The surface our binder covers is a patch of helices and connecting loops on an ImmA/IrrE family metallo-endopeptidase from the Terrabacteria group.

The target sequence, possibly one domain of the protein: MREASEIELIWAENLPDGVLGATNGKQIWLSSKQFQTERRCTLTHELVHIELGHDGCQPVAVEKQVCVEAARRLITIDQLRTWLPWALSMEELAECLWVDEDTLKARLENLTAEELQELSTVLSD

The starting binder, a nanobody: QVQLQESGGGLVQPGGSLRLSCAASGSISSYWLLGWYRQPPGKQREWVATILIWDNTAYADSVKGRFAISRDNAKNTVYLQMNDLKPEDTAVYYCNAIHRGRSSWGQGTQVTVSS

Folding the sequences together gives this model.
């Protein structure tokens, strides 16, 4: 089992087009050509794979679970309480939360009933 | 600030059904959180249901499986379908919308469940 502190981060200029990150379980390659927000989301996504012991392509359902877990790490319920009521669009909310829109969508589509209740109750008055 | 008006309340027998409507004075398509609350006689207002902009919904445990929240953005209306009504569902029901850090509330509609 590897801890996050043992994982080497490598910035790469030569990853194939459309590839933002990759991992072999000990190293994470990140495209140096992606925006800061995308780097943050890509890194978190790869760390979740490593923590779950994934070492190759995963089924769609597992990739979805990884995306949701990464989104939960990047977007807390407290951050949603701060920004969700004010945002006018997906793009604006993603910018406020410092995540890409795919990450934001994954978070919002997977809010639990308890989380929705918390947001509704605190923000109503 | 949008103005909200509830309708559809009334007297109904236990086991009956009722559909509440909440008409907004303007567009609700940009509102991320829309909800229903109720105030039973002599009690504090309590949360009933919430719908998020992507139609994600959540319900209080006491109404799960019996109530359904929905929205129609073209009509600027939020609905609460209430089935299998019980005497403990008796309350004034309020519609709520949260936008730009502020809550907007309707005037409320009375629902009474009695034999």
């Amino acid at each position: 089992m590897r801890e996050a502190s043992e994982i080497e981060l490598i910035w790469a200029e030569n990853l194939p087009d459309g590839v933002l990150g990759a991992t072999n379980g000990k190293q994470i390659w990140l495209s140096s050509k992606q925006f800061q927000t995308e780097r943050r989301c890509t890194l978190t996504h790869e760390l979740v794979h490593i923590e779950l012991g994934h070492d190759g392509c995963q089924p769609v359902a597992v990739e979805k679970q990884v995306c949701v877990e990464a989104a939960r790490r990047l977007i807390t319920i407290d951050q949603l309480r701060t920004w969700l009521p004010w945002a006018l669009s997906m793009e604006e909310l993603a910018e406020c939360l410092w995540v890409d829109e795919d990450t934001l969508k994954a978070r919002l589509e997977n809010l639990t009933a308890e989380e929705l209740q918390e947001l509704s109750t605190v923000l109503s008055d | 600030q949008v103005q909200l008006q509830e309708s559809g309340g009334g007297l109904v027998q236990p086991g009956g059904s009722l559909r509440l409507s909440c008409a907004a004075s303007g567009s609700i398509s940009s509102y991320w959180l829309l909800g229903w609350y109720r105030q039973p006689p002599g009690k504090q207002r309590e949360w009933v249901a919430t719908i998020l902009i992507w139609d994600n919904t959540a319900y209080a445990d006491s109404v799960k499986g019996r109530f359904a929240i929905s929205r129609d953005n073209a009509k600027n209306t939020v609905y609460l379908q209430m089935n299998d009504l019980k005497p403990e569902d008796t309350a004034v029901y309020y519609c709520n919308a949260i936008h730009r850090g502020r809550s907007s509330w309707g005037q409320g509609t009375q629902v009474t469940v009695s034999s």

Every structure and outcome here reflects a computed view of the interface, with nothing measured at the bench. Numbering runs sequentially along each chain, without an antibody scheme. Substitutions are always in the binder, and each candidate is built from and compared with the current lead, initially the starting nanobody.

We begin in CDR3 with leucine in place of Gly101, and the predicted binding verdict is unfavorable. Leucine adds bulk and restricts the backbone, but neither version is placed reliably on the target, so contacts cannot explain the loss.

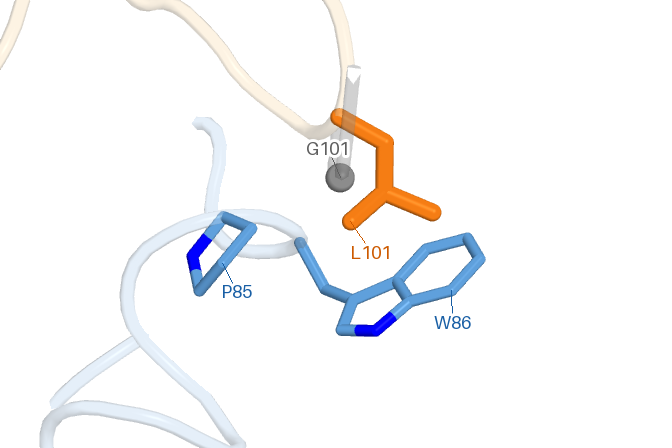
Leucine in place of Gly101 near target Pro85 and Trp86, with the old residue gray, the new orange and the target's blue. Each close-up shows one of several predicted models, with close polar atoms joined by dashes; the text counts only contacts that most of the models share.

With valine in place of Ser103, also in CDR3, the modelled interaction is essentially unaffected. Serine has no dependable contacts to compare, and valine only grazes target Ser124. We keep serine.

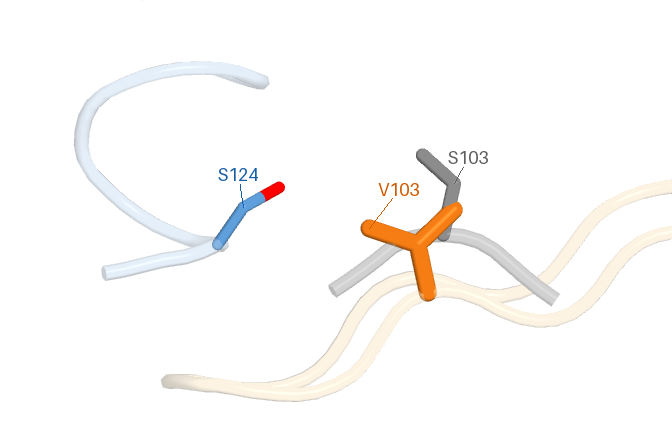
Valine in place of Ser103 near target Ser124, with the old binder overlaid on the new pose.

With valine in place of Leu52 in CDR2, predicted affinity stays about where it was. The side chain shortens but remains hydrophobic, the pose remains uncertain, and leucine stays.

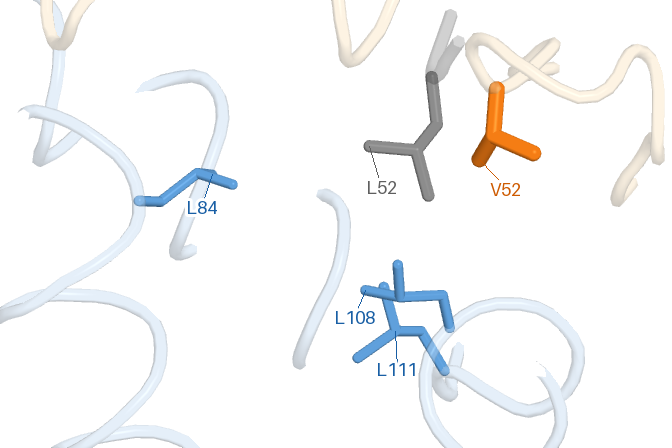
Valine in place of Leu52 near target Leu84, Leu108 and Leu111.

Looking at arginine in place of the same Leu52, the computed verdict is unfavorable. There are no trustworthy contacts, but since valine is tolerated, we might infer a preference for hydrocarbon over charge.

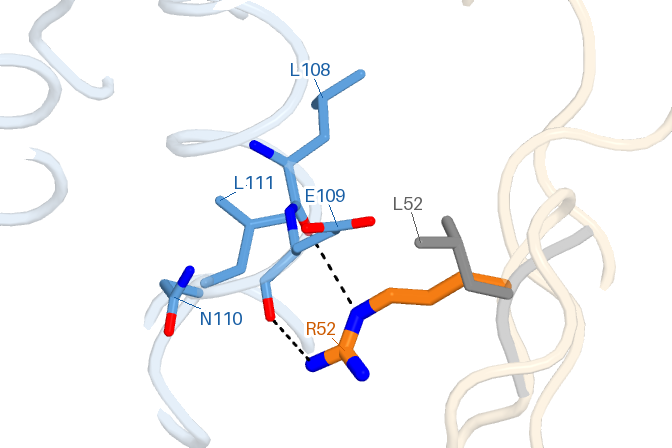
Arginine in place of Leu52 near target Leu108 through Leu111, with the old binder overlaid.

The next candidate has arginine in place of Asn56 in CDR2 and tyrosine in place of Asn96 in CDR3, and the predicted interaction hardly changes. The larger side chains leave the pose unresolved, and neither is kept.

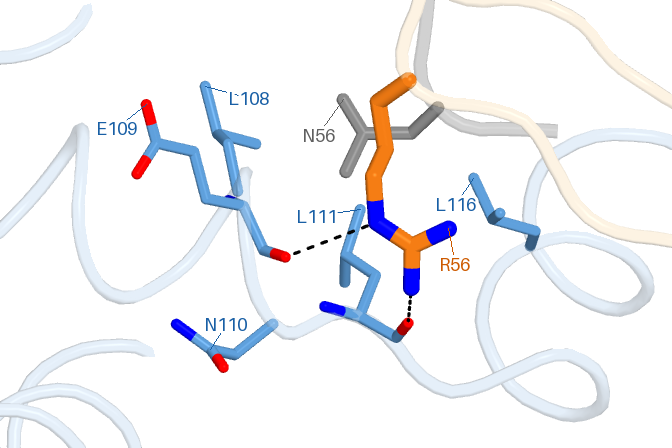
Arginine in place of Asn56 near target Leu108, Glu109 and Leu111.

With leucine in place of Ile98 in CDR3, expected affinity falls. These isomers differ in branching, so shape may matter here, although neither gives a pose we can interpret.

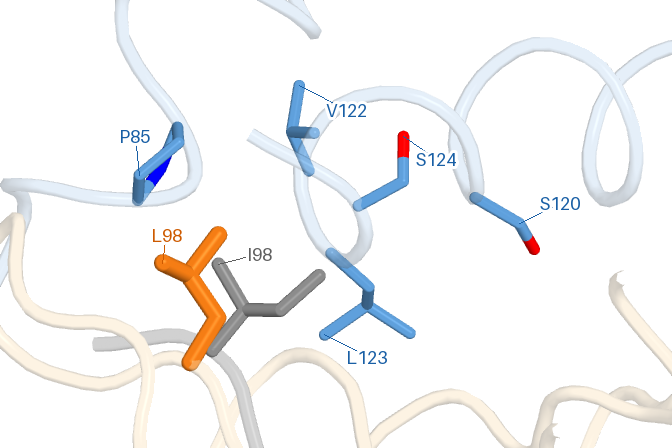
Leucine in place of Ile98 near target Pro85, Ser120 and Leu123.

For glycine in place of both Ile98 and Ser103, the modelled verdict is unfavorable. Removing two side chains could cost packing surface or loosen CDR3, but the placement is uncertain and we cannot blame either substitution alone.

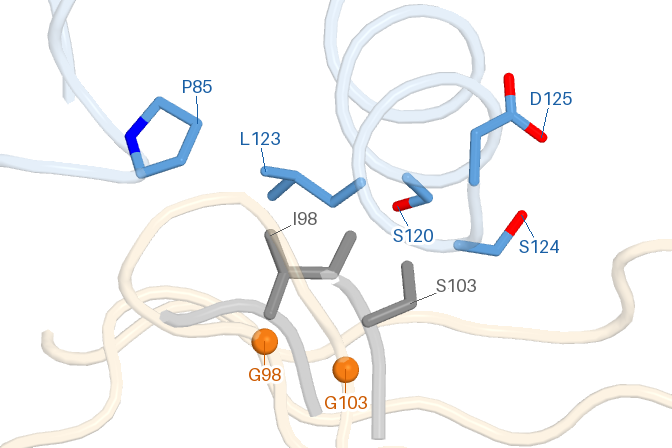
Glycine in place of Ile98 and Ser103 near target Pro85, Leu123 and Ser124.

With isoleucine in place of Asn56, the computed interaction is much the same. Trading a polar amide for hydrocarbon in CDR2 does not settle the pose, and asparagine remains.

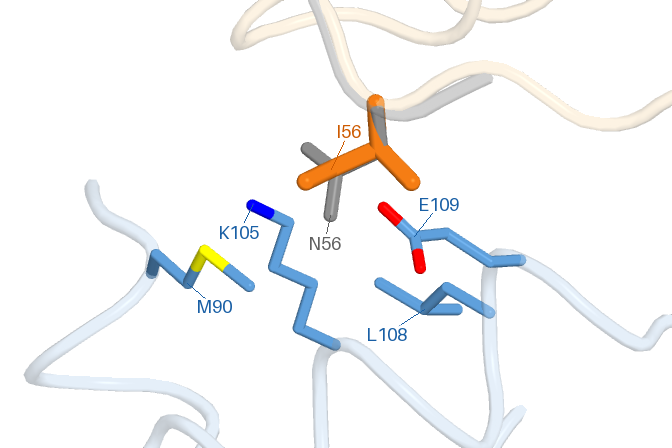
Isoleucine in place of Asn56 near target Met90, Leu108 and Glu109, with the old binder overlaid.

With glutamine in place of Gly101, predicted affinity falls. Contacts offer no explanation. Still, a polar and a nonpolar replacement both lose ground, suggesting that this part of CDR3 needs glycine's small size or flexibility.

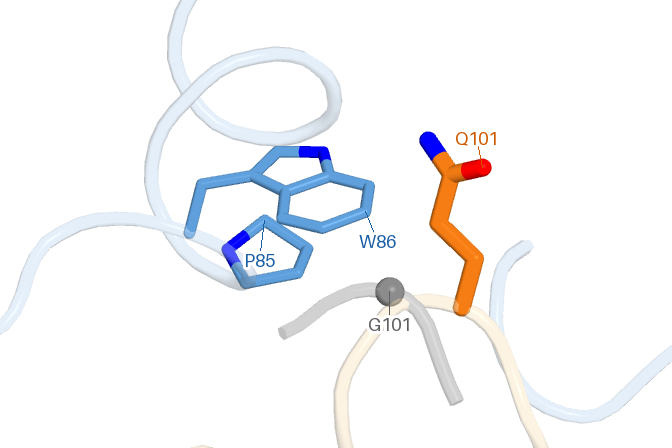
Glutamine in place of Gly101 near target Pro85 and Trp86.

Taking aspartate in place of Leu33 in CDR1 together with methionine in place of Arg100 in CDR3, the predicted verdict is unfavorable. Burying a carboxylate would be costly, but with two changes and no reliable pose, that is conjecture.

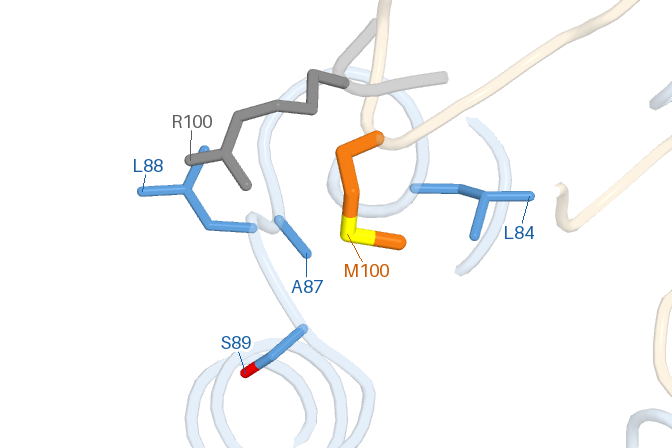
Methionine in place of Arg100 near target Ala87, Leu88 and Ser89, with the old binder overlaid.

With phenylalanine in place of both Trp32 and Leu33 in CDR1, the modelled interaction suffers. One position loses a hydrogen bond donor and the other gains a rigid ring. The uncertain placement leaves the cause open.

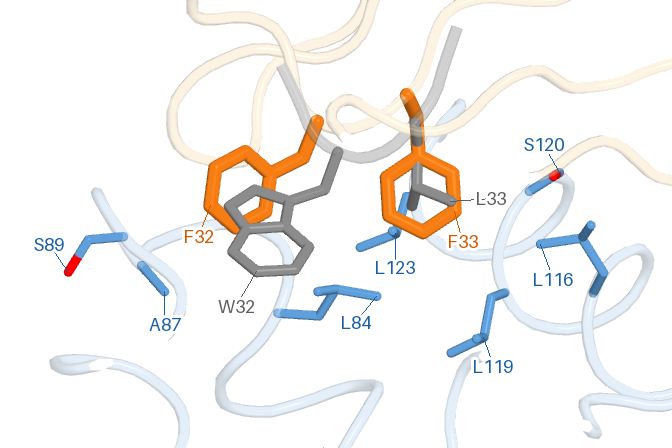
Phenylalanine in place of Trp32 and Leu33 near target Leu84, Ala87 and Leu123.

With valine in place of His99 in CDR3, expected affinity stays roughly level. A polar ring gives way to a small hydrophobic group, with no dependable contacts for either. The starting nanobody is still the current lead.

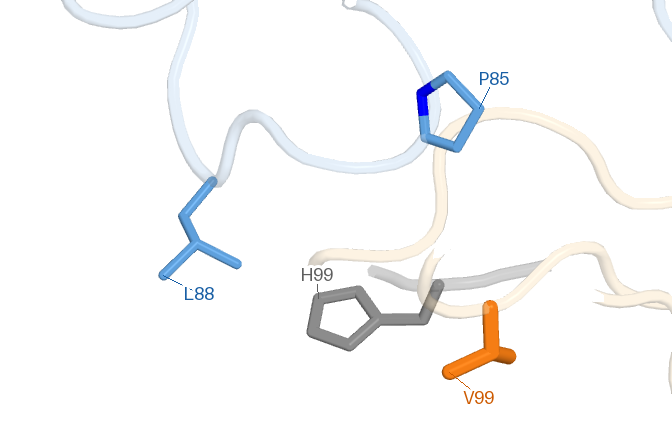
Valine in place of His99 near target Pro85 and Leu88.

Looking at tyrosine in place of Ile98, the computed binding verdict is favorable, and this becomes the current lead. A credible pose emerges, in which tyrosine rests against target Leu123 and hydrogen bonds to the backbone of target Leu84. A ring tipped with a hydroxyl can do both jobs, plausibly setting it apart from isoleucine, leucine and glycine.

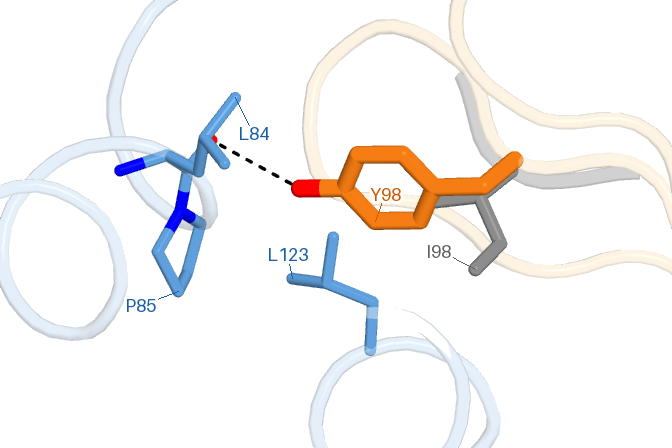
Tyrosine in place of Ile98 near target Leu84, Pro85 and Leu123, with the old binder overlaid.

With tyrosine in place of both Leu52 and Arg100, the predicted interaction suffers badly. In the current lead, Leu52 lies against target Leu116, while Arg100 contacts target Leu88 and hydrogen bonds to its backbone. The candidate no longer docks convincingly and is dropped. A broad ring may crowd either site, but we cannot tell which.

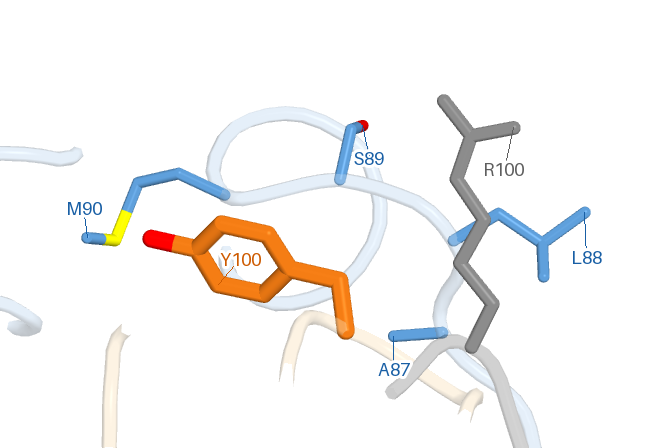
Tyrosine in place of Arg100 near target Ala87 through Met90.

With valine in place of Trp54 in CDR2, predicted affinity rises sharply, and the substitution joins Tyr98 in the current lead. Tryptophan touches target Met90, Leu108 and Glu109, while valine keeps only the last two. Elsewhere, binder Trp32 gains a hydrogen bond to the backbone of target Ala87, binder Tyr37 gains one to target Ser124, and binder Trp47 meets target Thr121. In exchange, binder Leu33 leaves target Ser120, and binder Tyr98 loses its bond to target Leu84. The smaller side chain may let the whole nanobody settle into a better fit.

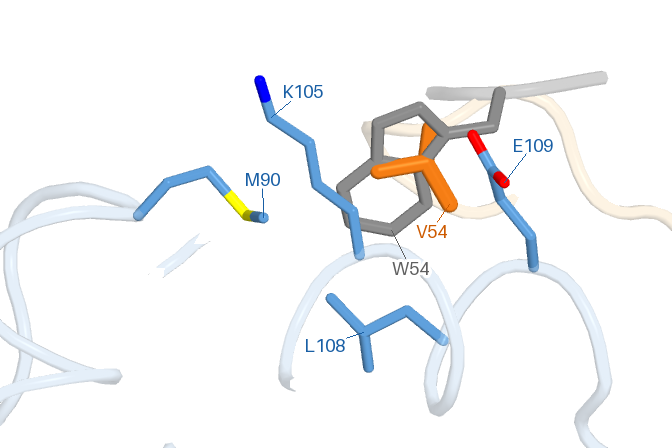
Valine in place of Trp54 near target Met90, Lys105, Leu108 and Glu109.

For arginine in place of His99, the modelled verdict is neutral, so histidine stays. Its ring sits against target Leu88, which arginine merely brushes. Together with the earlier valine result, this suggests that the position tolerates varied chemistry.

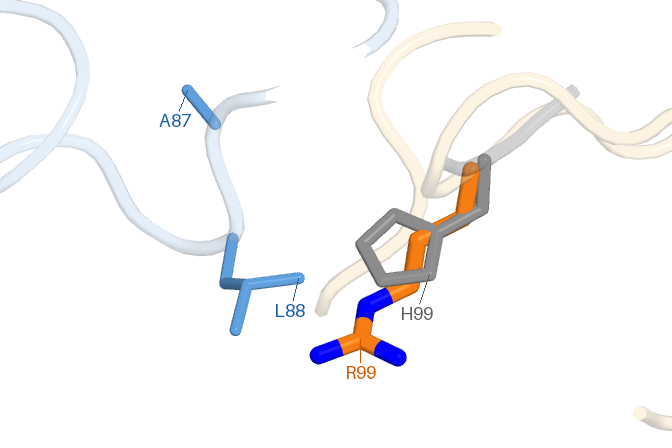
Arginine in place of His99 near target Ala87 and Leu88.

With glycine in place of Ala58 in CDR2 and valine in place of Arg100 in CDR3, the computed interaction benefits, and both are kept. Alanine contacts target Ala113 and Leu116, whereas glycine only skims the latter, and binder Thr50 stops packing against target Ser120. Valine, however, retains arginine's contact with target Leu88 and adds target Trp86. A compact hydrophobic group may suit these nonpolar neighbors, though neither substitution is tested alone, so they share the credit.

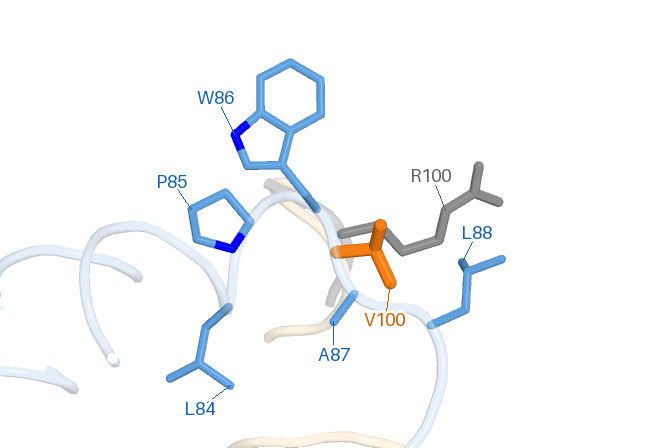
Valine in place of Arg100 near target Leu84 through Leu88.

The best design overall therefore carries Val54, Gly58, Tyr98 and Val100. It is predicted to bind far better than the start, with moderate confidence in its interface.

Its sequence: QVQLQESGGGLVQPGGSLRLSCAASGSISSYWLLGWYRQPPGKQREWVATILIVDNTGYADSVKGRFAISRDNAKNTVYLQMNDLKPEDTAVYYCNAYHVGRSSWGQGTQVTVSS

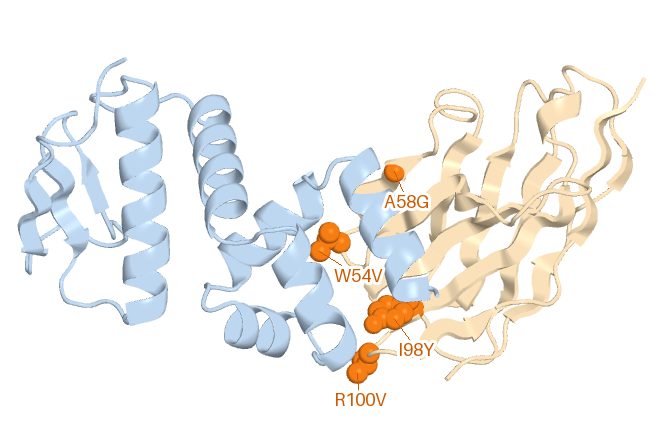
The whole final complex, with the target pale blue, the binder pale orange and side chains that differ from the start as orange spheres.

What does this target want? The predictions favor hydrophobic packing over its many leucines, supported by hydrogen bonds to its backbone. In CDR3, they favor tyrosine at 98 against target Leu123. Its initial hydrogen bond disappears in better designs, so the ring may be the lasting asset. Small, nonpolar Val100, favored in combination with Gly58, covers target Trp86 and Leu88, while binder Gly101 bonds backbone to backbone with target Pro85.

In CDR2, the predictions favor modest aliphatic side chains: Leu52 against target Leu108 and Leu116, and Val54 against target Leu108, Glu109 and, in the final model, Met90 again. Nearby, the amide-bearing binder Asn56 hydrogen bonds to the backbone of target Leu108, Glu109 and Leu111.

In CDR1, the large indole of Trp32 contacts target Leu84, Met90 and Leu93, among others. The framework contributes too, with Tyr37 bonding to target Ser120 and Ser124, and Trp47 lying across target Leu116, Gln117 and Thr121, although neither is tested by substitution.

On the binder, the predictions argue against tryptophan's bulk at 54, arginine at 52, leucine or isoleucine at 98, and leucine or glutamine at 101. As pairs, they also disfavor glycines at 98 and 103, aspartate at 33 with methionine at 100, phenylalanines at 32 and 33, and especially tyrosines at 52 and 100.